Designing a nanobody against a ChsH2 C-terminal OB-fold domain-containing protein

The surface this nanobody covers is made mostly of loops, with a few stretches of strand alongside. It offers prolines, leucines and aromatic rings, together with backbone groups and a lysine available for polar contacts. It belongs to the target, a ChsH2 C-terminal OB-fold domain-containing protein from Pseudomonadota.

Target sequence: MTLPLLKPALYRAEGTPGEPGRPALLGGACRCGHTFFPWQTYGCERCGGHGDALTPLALGGRGTVESSAVVHLHPAADRLTPFTIAAIRLDDGPVVRTLVTRQDGDAPLTPGDRVVAVLVQAGDASDLRFTRAD

Starting nanobody: EVKLVESGGGLVQPGGSLRLSCAASGFTFRDYQMGWYRQTPGKQRDLVADILTPAFINYGDSVKGRFTISRDNTKNTVYLQMNSLKPEDTAVYYCAAFSKDWEGLDYWGQGTQVTVSS

Predicted structure:
């Protein structure tokens, strides 16, 4: 029995042709060539295009760390500390800021580290995390 | 105040059809992933279908080919067309709205009963 996704507006379990075995992130592309995340219809940040200039685009779950931070204190009881947040540039273009899962003894993330998306159990739901690529 | 109000549930014979509707207010509807989930007593809540855009639709395996989700952003409403209903589809059906912000709030309706009598 597959747990429901925690944030189904942001990602899905089905991959993309380039990353078929990994979750995909729900983004978009503009006719001008800009790619973005998350999907939105307000208009392209680069050129202002809207309407049929914007096309939904599932983004592959592979990227590169641009920056990271370890959070040691968090007021919400629903999140174990410490945890790592990172800015990740997806290979498909957009930067995403989200959680990175790490194992005991792992070195801190540094810019340039390769990461991939996985689904992990988060309570009664599945949630997307990035983890170091092998 | 956010409201999700389900309607269209009821009693139906096997092989029959129902159309569920969920009217939404209190948030920018077009920005949310809308979905239908169902729960039977003693079991966890299962995904039935969700939709962000027509290009981003998912169905649970047991309903593929029988159920169709759609949304009308001008009416702030999400629909579930349920065809070829089976007794196994009997459940409380919940409308849900999921934020596209990592830290955003998600919302759930009160549920509507669907009963498929054998």
């Amino acid at each position: 029995m597959t747990l429901p996704l925690l944030k189904p507006a942001l990602y899905r379990a089905e991959g993309t042709p380039g990353e078929p075995g990994r979750p995909a992130l729900l983004g978009g592309a503009c006719r001008c060539g800009h790619t973005f995340f998350p999907w939105q219809t307000y208009g392209c940040e680069r050129c202002g295009g809207h309407g049929d200039a914007l096309t939904p685009l599932a983004l592959g779950g592979r990227g590169t760390v641009e920056s990271s931070a370890v959070v040691h204190l968090h007021p919400a009881a629903d999140r174990l500390t410490p945890f790592t947040i990172a800015a990740i540039r997806l290979d498909d273009g957009p930067v995403v800021r989200t959680l990175v899962t790490r194992q005991d003894g792992d070195a801190p993330l540094t810019p340039g580290d390769r990461v991939v998306a996985v689904l992990v159990q988060a309570g009664d739901a599945s949630d997307l995390r990035f983890t170091r690529a092998d | 105040e956010v409201k999700l109000v389900e309607s269209g549930g009821g009693l139906v014979q096997p092989g029959g059809s129902l159309r569920l509707s969920c009217a939404a207010s209190g948030f920018t509807f077009r920005d949310y992933q809308m979905g239908w989930y169902r729960q039977t007593p003693g079991k966890q809540r299962d995904l039935v279908a969700d939709i962000l855009t027509p290009a981003f639709i998912n169905y649970g395996d047991s309903v593929k080919g029988r159920f169709t989700i759609s949304r009308d952003n001008t009416k702030n409403t999400v629909y579930l067309q349920m065809n070829s209903l089976k007794p196994e589809d009997t459940a409380v059906y919940y409308c849900a709205a999921f934020s596209k912000d990592w830290e955003g709030l998600d919302y759930w309706g009160q549920g509507t009963q669907v009963t498929v009598s054998s």

Every structure and binding effect described here comes from computation rather than measurement. Each variant is made from the baseline, the best design so far, and scoring above it means better predicted binding. Substitutions are always in the binder, and numbering runs sequentially along each chain, without an antibody scheme.

1. What do F56L in CDR2 and E103D in CDR3 do together? The variant scores below the baseline. The binder's Phe56 lies against target Leu26, Pro56, Leu57 and Ala58, while its Glu103 only grazes target Arg79. Leucine may cover that patch less well than a flat ring, but the variant cannot be placed reliably and the two effects cannot be separated.

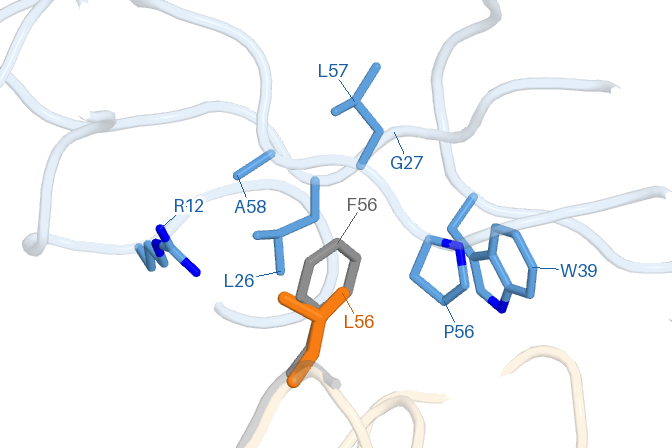
F56L overlaid on the baseline pose, with the old side chain gray, the new one orange and target residues, including Leu26 and Pro56, blue. Only one of the repeated predictions is pictured each time, with dashes for its possible hydrogen bonds; the description keeps to bonds found in a majority of the models.

2. How does F56I fare alongside W102Q? This pair scores below the baseline. In CDR3, Trp102 rests against target Leu10, Tyr11, Phe37 and Thr98 and hydrogen-bonds to the backbone of target Arg97. The new contacts are uncertain, but removing both aromatic side chains probably sacrifices nonpolar packing.

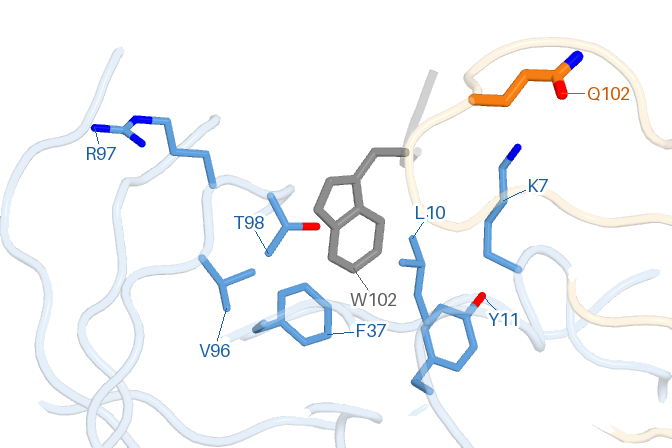
W102Q overlaid on the baseline pose, near target Leu10, Tyr11, Phe37 and Arg97.

3. What happens with K100I alone? The variant scores far below the baseline. Lys100 in CDR3 touches target Pro38 and hydrogen-bonds to the backbone of target Trp39. Isoleucine's side chain cannot donate a hydrogen bond, which may matter in this design, though no dependable pose shows it.

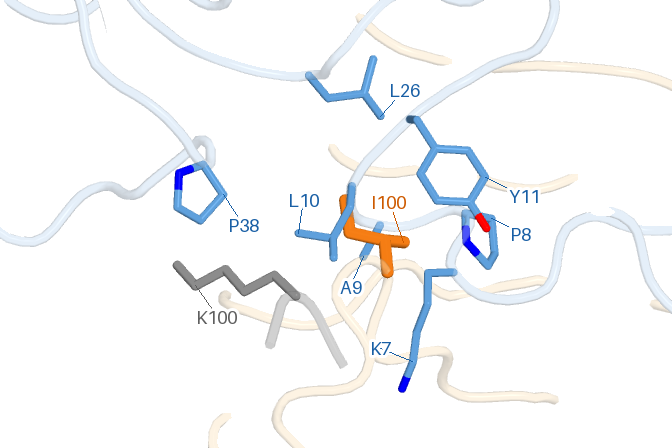
K100I overlaid on the baseline pose, near target Ala9, Leu10 and Pro38.

4. Where do D50S and W102Y leave the design? It scores far below the baseline. Asp50 in CDR2 merely brushes target Pro8, whereas the binder's Trp102 fills a broad site. Tyrosine is aromatic but smaller, so poorer filling is plausible. With the new arrangement unresolved, D50S could also be responsible.

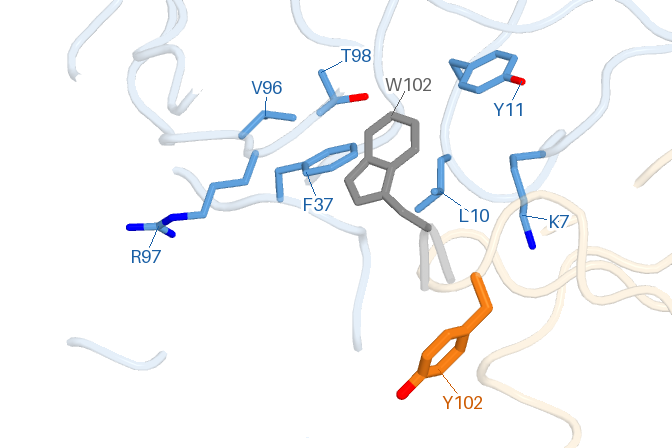
W102Y overlaid on the baseline pose, beside target Leu10, Tyr11, Phe37 and Thr98.

5. What comes of pairing A55V with D106E? Together they score far below the baseline. Ala55 in CDR2 sits against target Pro56, and Asp106 in CDR3 forms a salt bridge with target Lys7. Both substitutions keep the chemical character and add size. Crowding or altered salt-bridge geometry could explain the result, but the modelled complex is too uncertain to say.

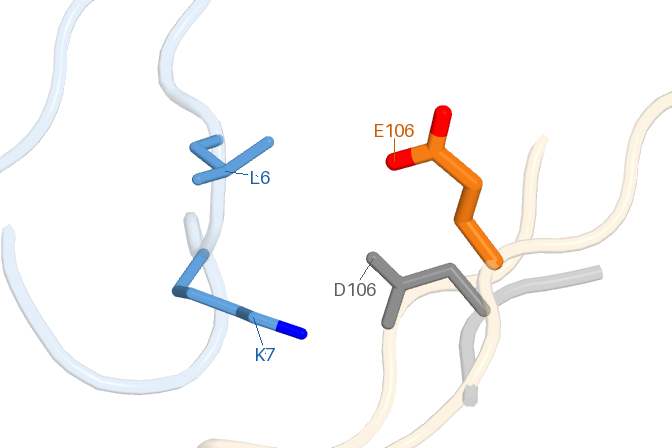
D106E with target Leu6 and Lys7.

6. How does the design respond to R30S and Q33L in CDR1? It scores far below the baseline. The binder's Arg30 hydrogen-bonds to target Thr41, while its Gln33 touches target Pro8 and Ala9 and bonds to that proline's backbone. Serine has less reach and leucine has no polar side-chain group, so both bonds are probably lost, although the variant's position is unclear.

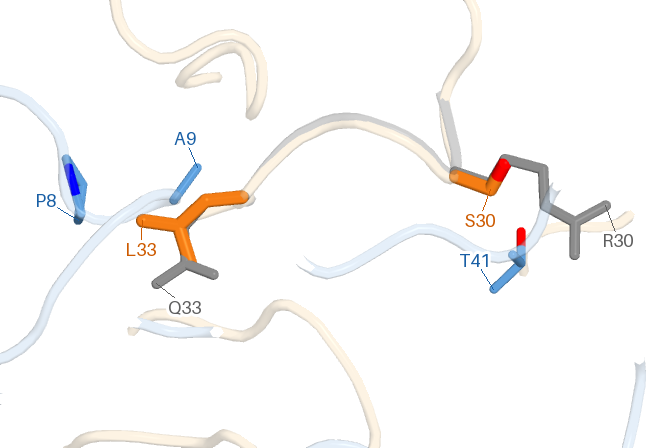
Q33L and R30S overlaid on the baseline pose, with target Pro8, Ala9 and Thr41.

7. What does T53F do in CDR2? This variant scores far below the baseline. The binder's Thr53 nestles against target Trp39 and Pro56. No trustworthy pose emerges with phenylalanine, whose ring may be too large for the space.

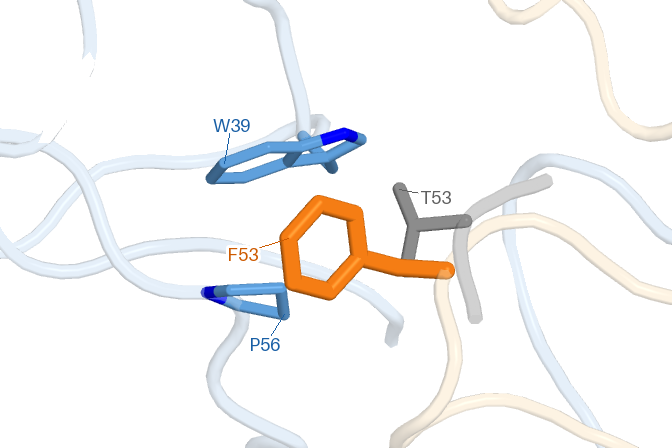
T53F beside target Trp39 and Pro56.

8. And T53I, at the same position? It scores below the baseline. Isoleucine keeps threonine's branching near the backbone but is larger and nonpolar. Its contacts cannot be assigned, yet a milder loss than with phenylalanine fits the idea of limited room beside target Trp39 and Pro56.

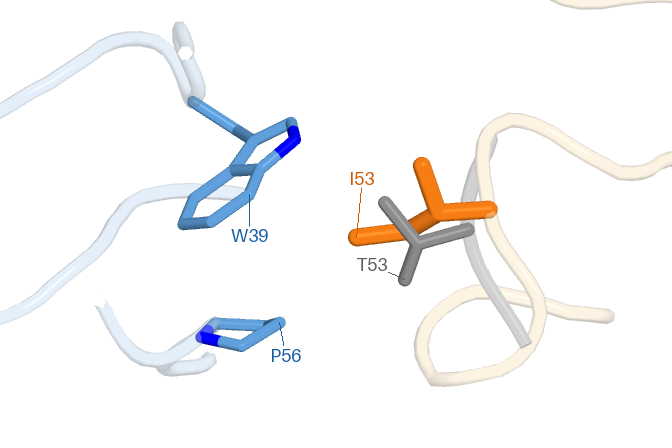
T53I beside target Trp39 and Pro56.

9. What is the effect of F56Y? The design scores far below the baseline. Tyrosine adds only a hydroxyl to the ring that meets target Leu26, Pro56, Leu57 and Ala58. That nonpolar patch may lack room or a hydrogen-bond partner for it, an inference with no reliable structure to confirm it.

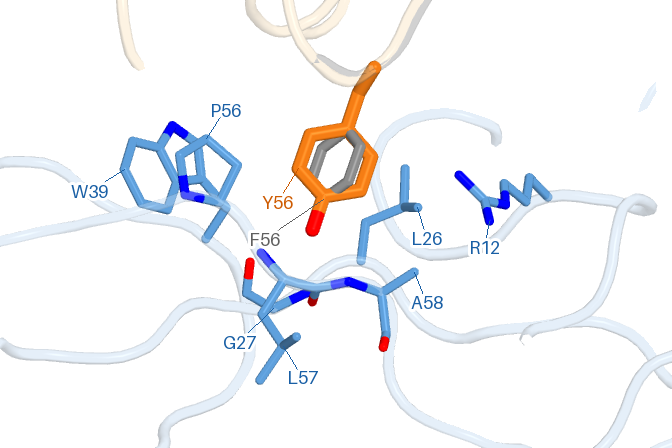
F56Y overlaid on the baseline pose, near target Leu26, Pro56, Leu57 and Ala58.

10. How do T53V and D101S fare together? The variant scores above the baseline and replaces it, carrying both substitutions forward. The binder's Val53, about threonine's size but nonpolar, keeps the contacts with target Trp39 and Pro56. In CDR3, Asp101 only skims target Lys7 and Leu10, whereas Ser101 hydrogen-bonds to that lysine through its own backbone. The binder's Gln33 also gains a bond to the backbone of target Ala9. Meanwhile, binder Arg30 loses its bond to target Thr41, and binder Leu52 and Lys100 come away from target Leu26 and Pro38, respectively. A better nonpolar match or the new bonds could explain the gain, but neither substitution is tested alone.

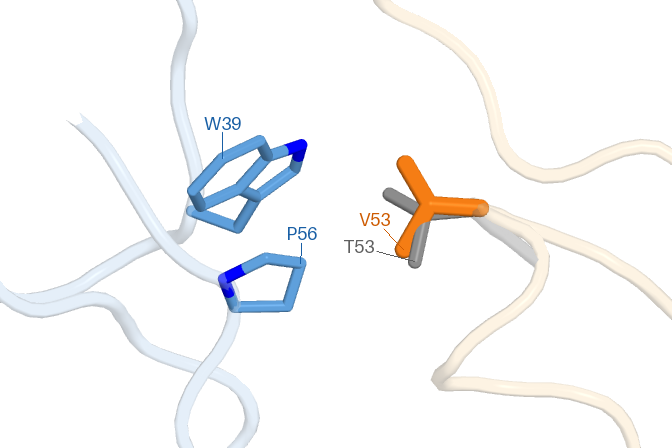
T53V beside target Trp39 and Pro56.

11. What follows from S99L in CDR3? It scores far below the new baseline. The binder's Ser99 makes only glancing contact with target Lys7, Ala9 and Leu10, which explains little, and the variant has no clear placement. Leucine's bulk may crowd the interface or reshape CDR3.

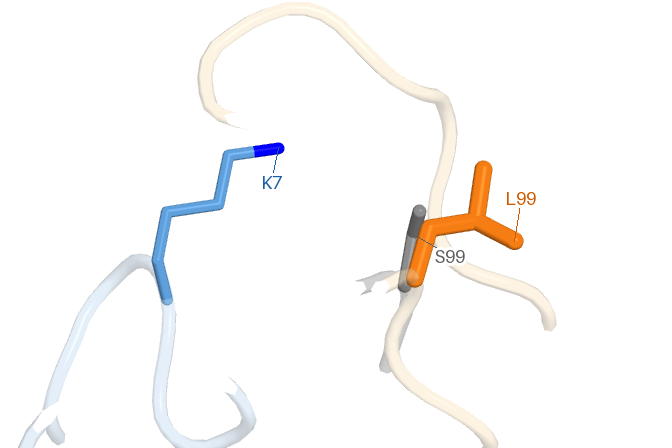
S99L with target Lys7.

12. What about R30N with S99Y? The pair scores far below the baseline. The binder's Arg30 now only grazes target Thr41 and Tyr42, so it has little contact to lose. The new geometry is unknown and R30N may contribute, but the result again suggests that bulk is unwelcome in place of Ser99.

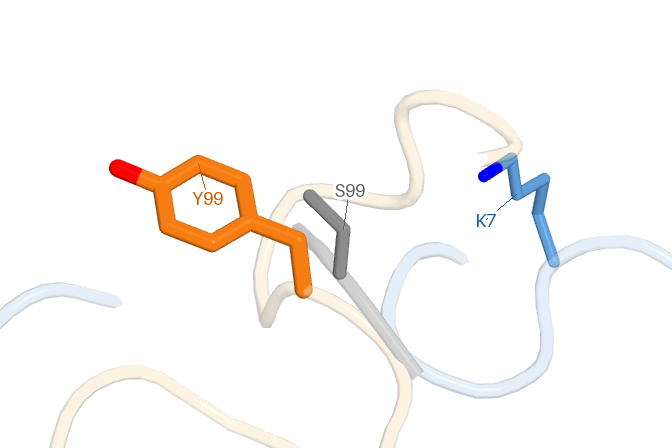
S99Y overlaid on the baseline pose, with target Lys7.

13. Where does T28W with W102S stand? This combination scores far below the baseline. Thr28 in CDR1 has no lasting contact with the target, while the binder's Trp102 still covers target Leu10, Tyr11, Phe37 and Thr98. Serine is unlikely to fill that site, though without a credible pose or a separate test, T28W cannot be cleared.

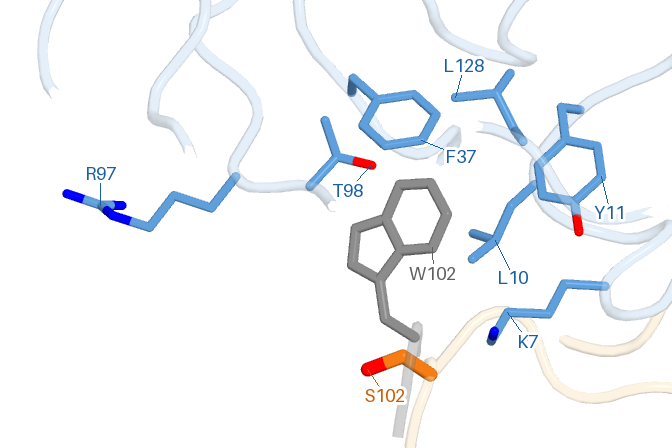
W102S with target Leu10, Tyr11, Phe37 and Thr98.

14. What do F56L and K100R produce? Their variant scores far below the baseline. Leucine removes the ring lying on the patch around target Leu26. Arginine keeps the charge of binder Lys100 but changes the size and shape of the group bonded to the backbone of target Trp39. Either could disturb the fit, and the resulting contacts remain undetermined.

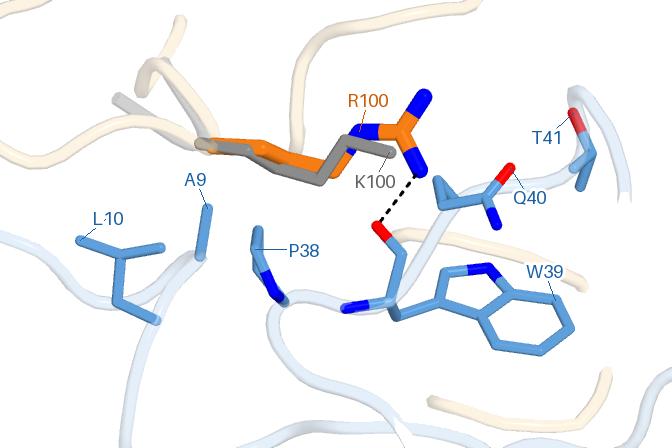
K100R near target Ala9, Pro38, Trp39 and Gln40.

15. How does Q33A do on its own? It scores above the baseline and is carried forward. The binder's Gln33 touches target Pro8 and Ala9 and hydrogen-bonds to the backbone of both, while Ala33 simply rests against target Ala9. Elsewhere, the binder's framework Tyr37 now meets target Pro4, and its Leu52 returns to target Leu26. The smaller side chain may let the surfaces settle together, outweighing the lost bonds.

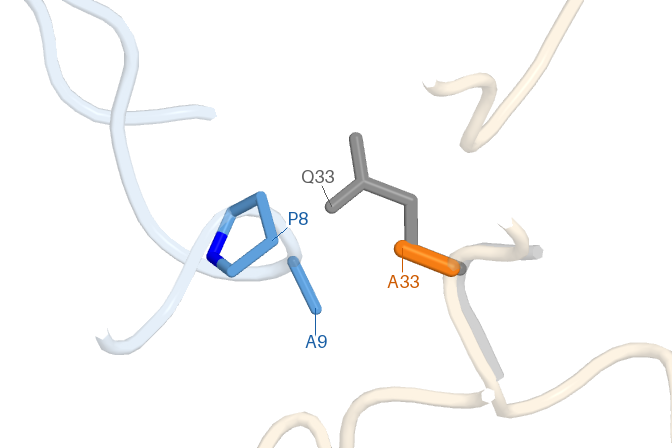
Q33A with target Pro8 and Ala9.

16. What happens when N58S accompanies K100I? The variant scores about level with the baseline, which stays unchanged. Asn58 in CDR2 brushes target Arg12, and Ser58 makes no consistent contact. The binder's Ile100 touches target Ala9, as Lys100 does in this baseline, but trades the bond to target Trp39 for packing against target Gln40. A backbone bond to target Lys7 passes from binder Ser101 to Trp102, which leaves target Thr98. Since K100I alone scores far below the starting design, its cost appears to depend on the surrounding sequence.

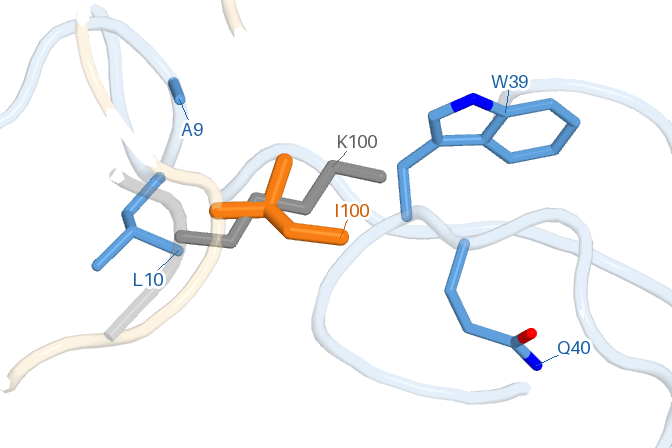
K100I with target Ala9, Leu10, Trp39 and Gln40.

The best design overall is variant 15, which carries Q33A, T53V and D101S. It scores far above the starting nanobody, and its interface is predicted with confidence.

Final nanobody: EVKLVESGGGLVQPGGSLRLSCAASGFTFRDYAMGWYRQTPGKQRDLVADILVPAFINYGDSVKGRFTISRDNTKNTVYLQMNSLKPEDTAVYYCAAFSKSWEGLDYWGQGTQVTVSS

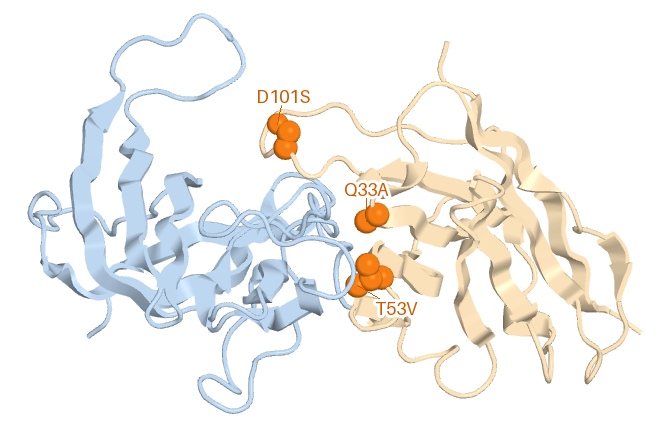
The whole final complex, with the target pale blue, the binder pale orange and the side chains changed by Q33A, T53V and D101S as orange spheres.

Against this target, the predictions favor aromatic side chains on two largely nonpolar patches: binder Phe56 on target Leu26, Pro56, Leu57 and Ala58, and binder Trp102 on target Leu10, Tyr11, Phe37 and Thr98. They favor compact residues at binder positions 33, 53 and 99, namely alanine, valine and serine. The binder's Tyr37, Leu52, Ala55 and Phe98 add further packing.

The favored polar contacts center on target Lys7, which meets the binder's negatively charged Asp106 and the backbone of its Ser101 and Gly104. Binder Asp31 bonds to target Tyr42, and binder Lys100 to the backbone of target Trp39, although isoleucine is tolerated in place of that lysine in one setting.

The predictions argue most directly against bulk at binder positions 53 and 99 and a hydroxyl on the Phe56 ring. Paired substitutions also suggest, less firmly, avoiding aliphatic replacements for Phe56, smaller residues for Trp102, and enlarging Ala55 and Asp106 together.